Interviewer: The target is the bacterial PhnB protein: MNTIELDMIVTDSLVALRTYRSVFDVAVIQETSFDPGLNEAVFSIYGLTIHLLDENPDYQLAAPKENQIFPFWINVTVSDINITFNKALNSGFTEIQPITNIPDFGVSNAVLQDPFGYQWMLHEVHEEKSPEELEKMMKETFKG

The starting antibody Fv, numbered sequentially along each chain, is: VH: QVQLQESGPGLVAPSQSLSITCTVSGFSLTLNSVNWVRQPPGKGLEWLGMIKSDGDTYYNSALKSRLSISKDNSKSQVFLKMNSLHTDDTARYYCARDQYYALAYWGQGTTLTVSS VL: DIVLTQSPASLSASVGETVTITCRASGNIKYYLAWYQQKQGKSPQLLVYYAFLLNDGVPSRFSGSGSGTQYSLKINSLQPEDFGSYYCQHLYNNTATFGGGTKLEIK

Modelled complex:
């Protein structure tokens, strides 16, 4: 059947795999063991399959440039945002937005940039809210 | 099982040339780089150069004029040649495989003594 | 060309102590820093790569950290087998360089 995966070009796919494994619970599907520029690694993270590809100009595979801004985050729901956030900071991630608790929405959020230039939104649900509750709270939050 | 093993002449006179062979197993030279590193007695590690999977070579700029690295992919061998030897070229010579932008696998090294 | 300044050059410590070795780069090396342990008469062995990733089989009492131009290797609760020489190394863009080394001796 139809499926979807994410391809991410990074400076070193084997390094990236191990970096993400140090932060998240991942299942390694495959990886190569060649020179930098020749490798790929595939892993599953919470139901999403990600292909990591080495940067290689000869094949027009470009990793993110320094300070490149992407119009998306990889949004990950985690069981303990404090633990994951601290693991990320110890694994070369940089804080973009601190852990922010939003009790009215029943969530905590954070945004981090990984060493390879991609951004991750960490999301923890403390209390599930119904769509009606969320809409009501959004209207109260954005009055003006 | 990744292995690297150096072999060389052991003793060489000054002004002569050195040739050291690194024989590898458990990986392909067409897909992996090999680096050369030396260590004089009681001193630190000095990178000499590398040969990449595609055959391109790169050298320590201070030694570049005297070094040549080549390989034979079919024999799984990498060769280090150094000309115009001095007594301060006396060292243990290692080959090592690059992985992760780091030297993850090392040979046991071979000692070269440059002496009259 | 990148120059690595490693400190201290030698260090005496007792079993059970925690020690930190530092490596400073002459320019931003963006985590491309490795740490090696070398015991007397043996080949170097990779401990840490990409500044903070532990090589397989390396005990968890070793850890690497840093960014930009400043990097450290930390050894918690020293064991008798940890005494020896330690080197940092930068390898990227077809060049490599080693730090000057740190000799870790039993006190």
């Amino acid at each position: 059947m139809n499926t979807i995966e994410l391809d991410m070009i990074v400076t070193d796919s084997l390094v990236a795999l191990r970096t993400y494994r140090s932060v998240f619970d991942v299942a390694v599907i495959q990886e190569t063991s060649f020179d930098p520029g020749l490798n790929e690694a595939v892993f599953s993270i919470y139901g999403l399959t990600i292909h990591l590809l080495d940067e290689n100009p000869d094949y027009q595979l470009a990793a993110p440039k320094e300070n490149q801004i992407f119009p998306f985050w990889i949004n990950v729901t985690v069981s303990d945002i404090n633990i994951t956030f601290n693991k990320a900071l110890n694994s070369g991630f940089t804080e973009i937005q601190p852990i922010t608790n939003i009790p009215d929405f029943g969530v905590s959020n954070a945004v981090l940039q990984d060493p390879f230039g991609y951004q991750w939104m960490l999301h923890e649900v403390h209390e599930e809210k119904s769509p009606e509750e969320l809409e009501k709270m959004m209207k109260e939050t954005f009055k003006g | 099982q990744v292995q690297l093993q150096e072999s060389g002449p052991g003793l060489v006179a000054p002004s002569q040339s050195l040739s050291i062979t690194c024989t590898v197993s458990g990986f392909s030279l067409t897909l992996n780089s090999v680096n050369w590193v030396r260590q004089p007695p009681g001193k630190g590690l000095e990178w000499l150069g590398m040969i990449k999977s595609d055959g391109d070579t790169y050298y320590n700029s201070a030694l570049k004029s005297r070094l040549s690295i080549s390989k034979d992919n079919s024999k799984s061998q990498v060769f280090l040649k150094m000309n115009s030897l001095h007594t301060d070229d006396t060292a243990r010579y290692y080959c090592a495989r690059d992985q992760y932008y780091a030297l993850a696998y090392w040979g046991q090294g071979t000692t070269l003594t440059v002496s009259s | 060309d990148i120059v690595l300044t490693q400190s201290p050059a030698s260090l005496s410590a007792s079993v059970g102590e925690t020690v930190t070795i530092t490596c400073r780069a002459s320019g931003n090396i963006k985590y491309y820093l490795a740490w090696y342990q070398q015991k007397q008469g043996k080949s170097p062995q990779l401990l840490v790569y990409y500044a903070f990733l532990l090589n397989d089989g390396v005990p968890s009492r070793f850890s690497g950290s840093g960014s930009g131009t400043q990097y450290s290797l930390k050894i918690n609760s020293l064991q008798p087998e940890d005494f020896g020489s330690y080197y940092c190394q930068h390898l990227y863009n077809n060049t490599a360089t080693f730090g000057g080394g740190t000799k870790l001796e039993i006190k």

Where do they meet?

Designer: The heavy chain meets the target's Ser33 to Pro36 loop. Both chains cover its helical Leu14, Val15 and Arg18 patch, and the light chain extends to target Pro115, Phe116 and Glu66. Every structure and effect here is computed, not measured.

Interviewer: Are heavy-chain R97K and light-chain K30H likely to reinforce the interaction?

Designer: No, they are predicted to undermine it. Heavy-chain Arg97 hydrogen-bonds to the backbone and side chain of target Ser33, which lysine only grazes, perhaps for want of arginine's several donors. The light-chain swap also removes a salt bridge to target Glu66.

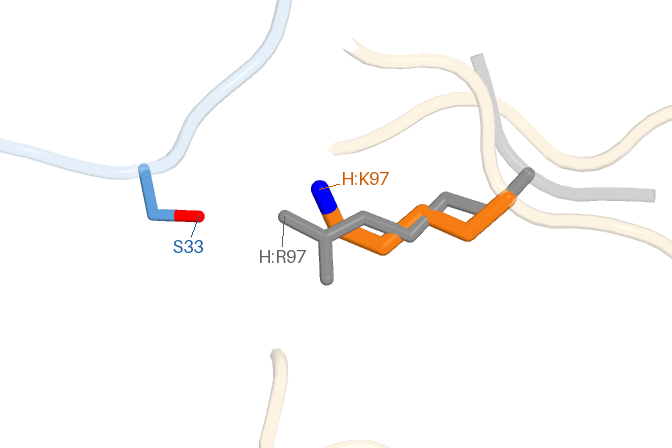
Heavy-chain R97K beside target Ser33, with the old side chain gray, the new one orange and target residues blue. These views use one predicted model apiece and draw its polar contacts as dashes; some don't hold up in repeat predictions, and the text doesn't count them.

Interviewer: How would you classify light-chain L53F with Y92D?

Designer: Strongly detrimental to predicted affinity. Light-chain Leu53 rests against target Val15 and Arg18, and light-chain Tyr92 brushes target Glu55. The variant has no reliable pose, so crowding by phenylalanine and repulsion between the acids are only possibilities.

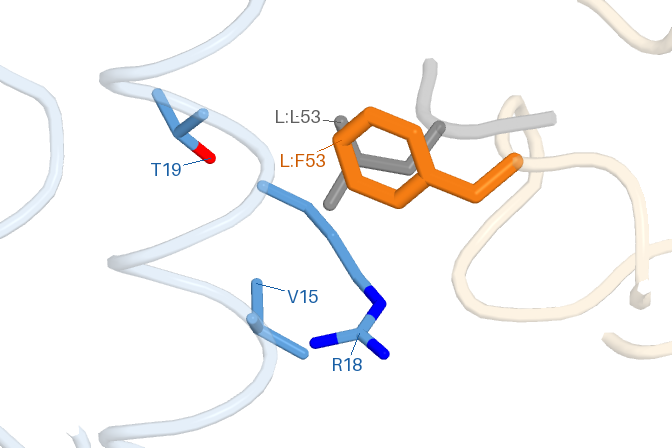
Light-chain L53F beside target Val15, Arg18 and Thr19.

Interviewer: Would you expect light-chain Y50F and N93K to loosen the hold?

Designer: No, the modelled hold tightens, and this becomes the incumbent, the design that further swaps build on. Light-chain Phe50 keeps tyrosine's packing against target Val15, Pro115 and Phe116. Light-chain Lys93 forms a salt bridge with target Glu55, where asparagine had no lasting contact, and light-chain Tyr92 gains a hydrogen bond to the same acid. The charge pair plausibly helps, though neither swap is isolated.

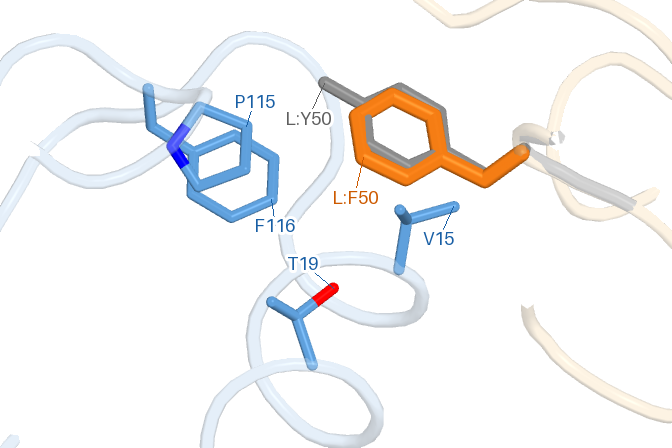
Light-chain Y50F beside target Val15, Pro115 and Phe116.

Interviewer: Is heavy-chain L31P with light-chain L53I a downgrade from the incumbent?

Designer: Yes, a large predicted downgrade. Proline preserves the packing against target Phe34 and the backbone hydrogen bond with target Asp35. Isoleucine keeps target Arg18 but loses Val15, and light-chain Tyr31 stops packing against target Gly92. Isoleucine branches nearer the backbone, which may fit poorly, although proline could also strain its loop.

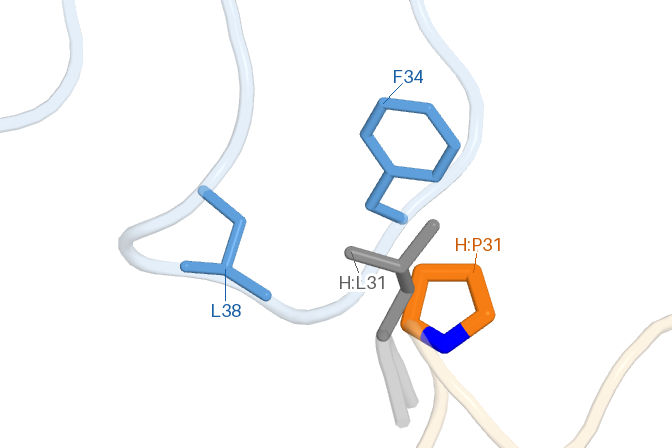
Heavy-chain L31P beside target Phe34 and Leu38.

Interviewer: What affinity change is expected from heavy-chain K52R with light-chain Y31H?

Designer: A predicted increase, so both swaps stay. Arginine makes a salt bridge with target Asp35, which lysine hardly reached, and heavy-chain Asn32 settles against target Phe34. These gains may outweigh the light-chain cost: histidine gives up tyrosine's hydrogen bond to the target's Gly92 backbone and most of its packing against Gly92 and Pro115.

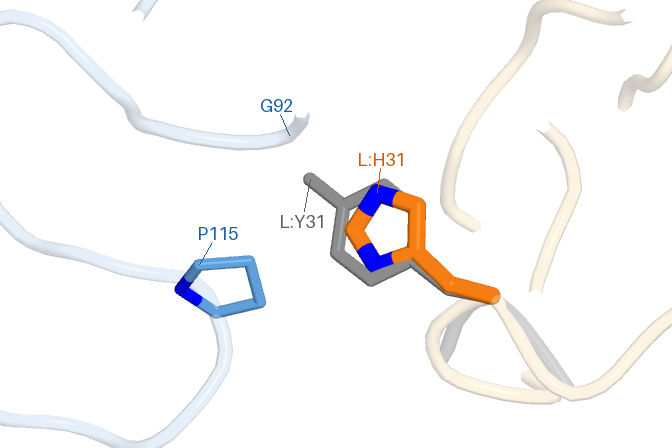
Light-chain Y31H beside target Gly92 and Pro115.

Interviewer: Is the interaction likely to be reinforced by heavy-chain L31M and light-chain F50L?

Designer: No, it is predicted to be badly undermined. In the incumbent, heavy-chain Leu31 lies against target Phe34, and light-chain Phe50 covers target Val15, Pro115 and Phe116. That nonpolar patch may prefer a flat ring, but the variant's placement is too uncertain to tell.

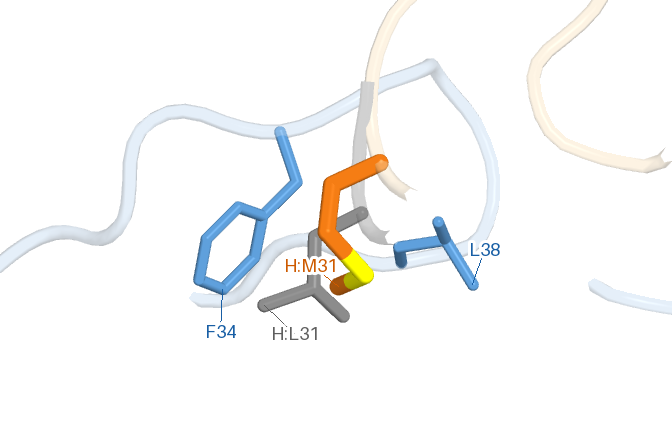
Heavy-chain L31M beside target Phe34 and Leu38.

Interviewer: Is heavy-chain R52L with light-chain H31N and F50Y enhancing, neutral or detrimental?

Designer: Very detrimental, by the prediction. Leucine cannot keep the salt bridge to target Asp35, and asparagine loses histidine's faint contact with target Gly92 and Pro115. Tyrosine covers the same residues as phenylalanine. Heavy-chain packing against target Phe34 and Asp35 also falls away, suggesting that loop is where the step suffers.

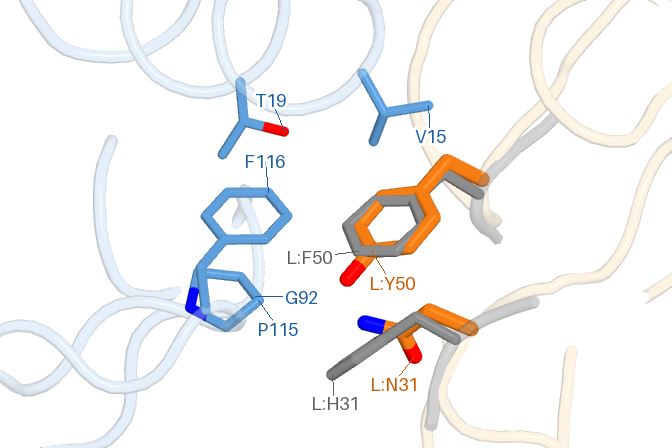
Light-chain F50Y and H31N beside target Val15, Gly92, Pro115 and Phe116.

Interviewer: Would heavy-chain L31H and light-chain K93Y loosen the hold?

Designer: Yes, it is expected to loosen. Histidine retains leucine's contacts with target Phe34 and Asp35, although nearby packing thins. Tyrosine forfeits the salt bridge to target Glu55, which fits the idea that a positive charge helps there.

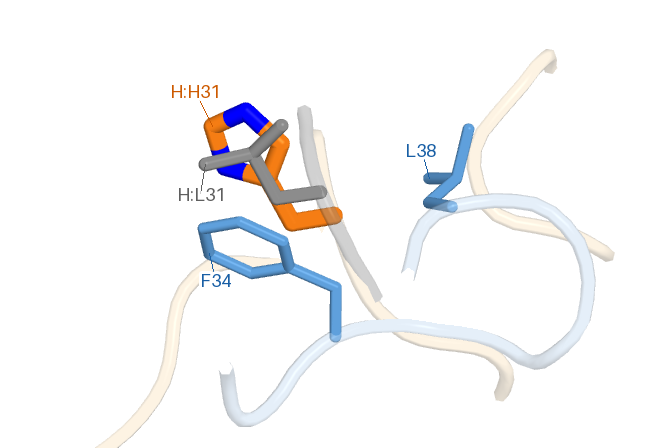
Heavy-chain L31H beside target Phe34 and Leu38.

Interviewer: Should heavy-chain R52S with Y100V count as a downgrade?

Designer: Yes, a predicted downgrade. Serine drops the salt bridge to target Asp35. Valine still touches target Leu14 and Val15 but lacks tyrosine's packing and hydrogen bond with target Arg18. This step cannot separate the two losses.

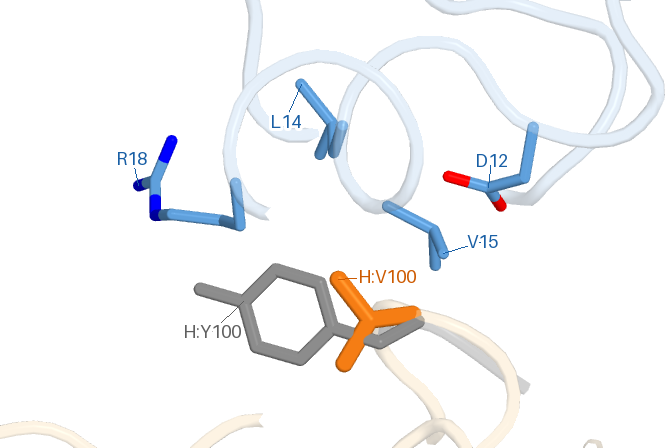
Heavy-chain Y100V beside target Leu14, Val15 and Arg18.

Interviewer: What should happen to affinity with heavy-chain Y101R and light-chain Y32K?

Designer: The prediction is a decrease. Heavy-chain Tyr101 lies against target Asp12 and Pro36. Arginine keeps Pro36, forms a salt bridge with Asp12 and hydrogen-bonds to the target's Thr11 backbone. However, the light-chain swap loses a hydrogen bond to Thr11, and heavy-chain Asn32 and Asp98 lose their packing against the target loop. A new salt bridge apparently need not repay losses around it.

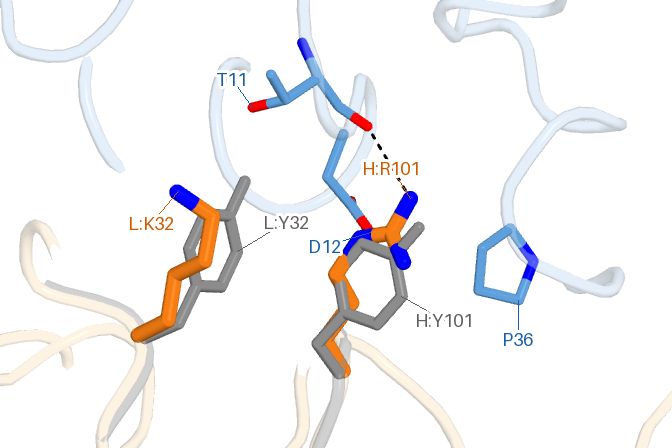
Heavy-chain Y101R and light-chain Y32K beside target Thr11, Asp12 and Pro36.

Interviewer: Are heavy-chain S33N and Y100T with light-chain Y32I likely to reinforce binding?

Designer: No, they are predicted to undermine it severely. Asparagine still hydrogen-bonds to target Asp35 but lacks the bond serine made through its backbone. Isoleucine has no hydroxyl to offer target Thr11. Target Arg18 loses contact with both heavy-chain position 100 and light-chain Tyr49, so the damage may be cumulative.

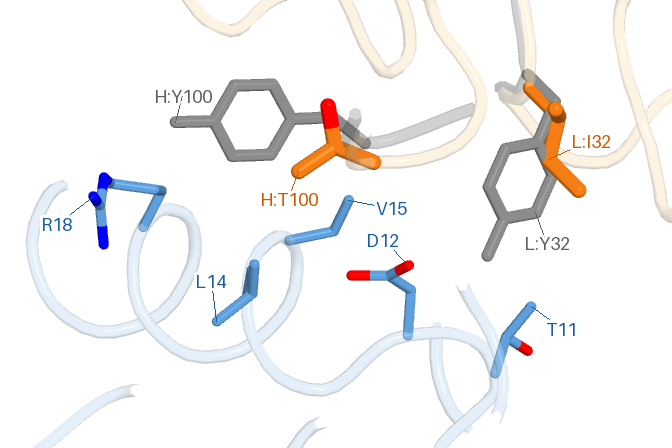
Heavy-chain Y100T and light-chain Y32I beside target Thr11, Leu14, Val15 and Arg18.

Interviewer: How do you classify light-chain F52M with L53K?

Designer: Highly detrimental to computed affinity. Phenylalanine sits against target Thr19 and Ser91, whereas methionine only skims the surface. Lysine gains hydrogen bonds to target Ser22 and the Arg18 backbone but abandons leucine's contact with target Val15. As with isoleucine there, losing Val15 accompanies a large drop, suggesting that this nonpolar packing matters.

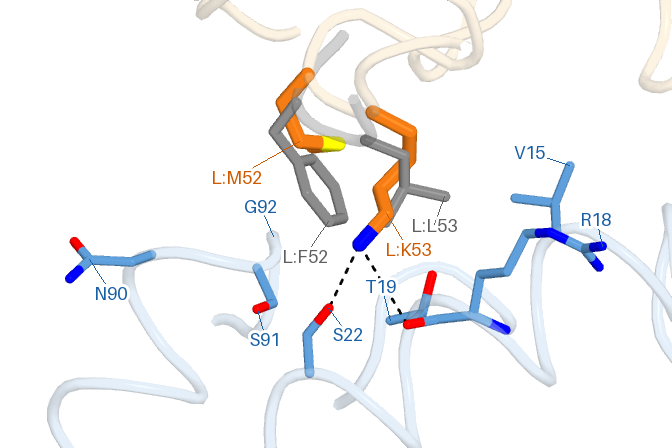
Light-chain F52M and L53K beside target Val15, Arg18, Thr19, Ser22 and Ser91.

Interviewer: Would you expect heavy-chain S33H and S53R to loosen the hold?

Designer: Yes, the predicted hold loosens greatly. Both serines hydrogen-bond to target Asp35 through backbone and side chain. Two bulky replacements may not fit around that acid, but no trustworthy pose is available to confirm it.

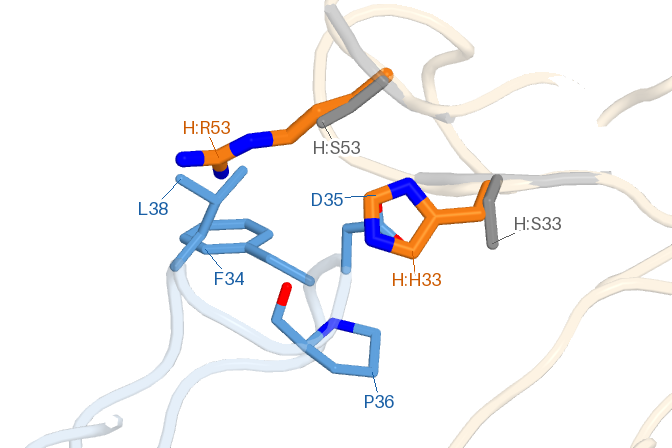
Heavy-chain S53R and S33H, laid onto the earlier design's pose, beside target Phe34, Asp35, Pro36 and Leu38.

Interviewer: Is heavy-chain S53N with light-chain K30N a downgrade?

Designer: No, the prediction is essentially a lateral move, and the incumbent stays. Heavy-chain Asn53 trades serine's bonds to target Asp35 for packing against target Leu38, and the light-chain salt bridge to target Glu66 disappears. Those contacts may be dispensable, or offset by new ones from heavy-chain Arg52 to the target's Pro36 backbone and from light-chain Tyr32 to target Thr11.

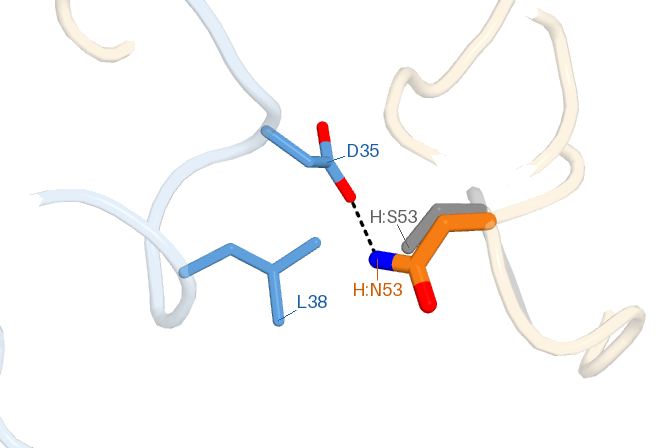
Heavy-chain S53N beside target Asp35 and Leu38.

Interviewer: What affinity change do you expect from heavy-chain R52L and Y100F with light-chain H31F?

Designer: A computed decrease. Light-chain Phe31 restores packing against target Gly92 and Pro115, while heavy-chain Phe100 keeps tyrosine's packing without its hydrogen bond to target Arg18. Leucine again removes the salt bridge to target Asp35, a plausible cause since every step replacing that arginine fares worse.

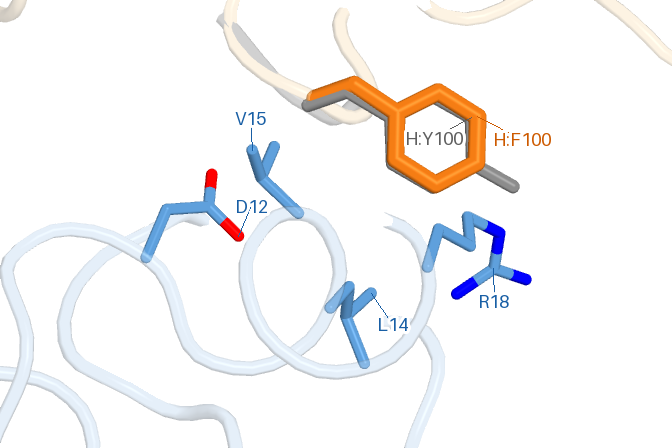
Heavy-chain Y100F beside target Leu14, Val15 and Arg18.

Interviewer: Are heavy-chain Y100A and Y101H with light-chain Y92F likely to reinforce the interaction?

Designer: Yes, they are predicted to reinforce it, and all three are kept. Histidine retains packing against target Asp12 and Pro36 and adds a hydrogen bond to Asp12. Phenylalanine exchanges a hydrogen bond to target Glu55 for packing against target Thr11. Light-chain Tyr32 now meets target Asp12, and heavy-chain Arg52 bonds to the target's Pro36 backbone.

Alanine scarcely reaches the helix that tyrosine covered, and light-chain Tyr49 lets go of target Arg18. The gains around target Thr11 and Asp12 may outweigh this, but no single swap can take the credit.

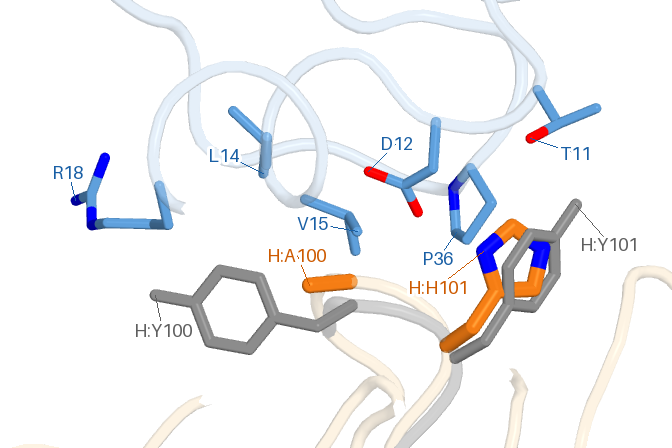
Heavy-chain Y100A and Y101H beside target Asp12, Leu14, Val15, Arg18 and Pro36.

Interviewer: Which design comes out best overall?

Designer: That one, with predicted binding far better than at the start. It carries heavy-chain K52R, Y100A and Y101H, and light-chain Y31H, Y50F, Y92F and N93K: VH: QVQLQESGPGLVAPSQSLSITCTVSGFSLTLNSVNWVRQPPGKGLEWLGMIRSDGDTYYNSALKSRLSISKDNSKSQVFLKMNSLHTDDTARYYCARDQAHALAYWGQGTTLTVSS VL: DIVLTQSPASLSASVGETVTITCRASGNIKHYLAWYQQKQGKSPQLLVYFAFLLNDGVPSRFSGSGSGTQYSLKINSLQPEDFGSYYCQHLFKNTATFGGGTKLEIK

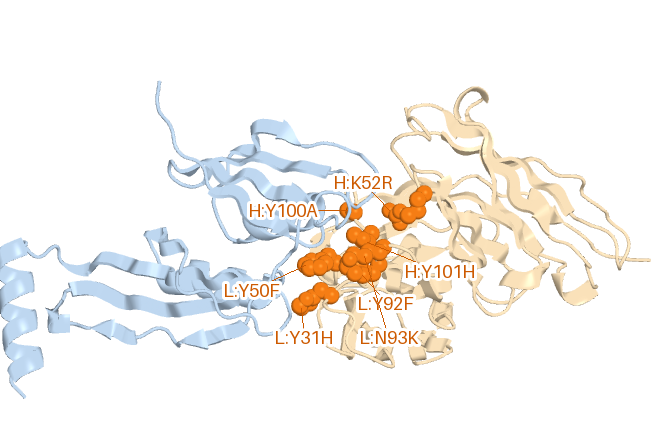
The final complex, with the target pale blue, the binder pale orange and side chains that differ from the start as orange spheres.

Interviewer: What does this target want from a binder?

Designer: Swaps always come in groups here, so individual preferences are inferences. The predictions favor surrounding target Asp35 with heavy-chain Arg52 and small hydrogen-bonding residues, heavy-chain Ser33 and Ser53, although the latter tolerates asparagine. Along the same loop, they favor heavy-chain Leu31 against target Phe34 and heavy-chain Arg97 at target Ser33.

Around target Val15 they favor nonpolar shapes, light-chain Phe50 and Leu53, with light-chain Phe52 nearby against target Ser91. Target Glu55 suits positively charged light-chain Lys93, while target Thr11 and Asp12 suit rings that pack or hydrogen-bond: heavy-chain His101 and light-chain Tyr32 and Phe92. A large residue at heavy-chain position 100 appears optional, at least alongside these.

The predictions discourage crowding target Asp35, removing its arginine partner, replacing light-chain Leu53 or Tyr32, and adding polar contacts at the expense of packing around target Val15.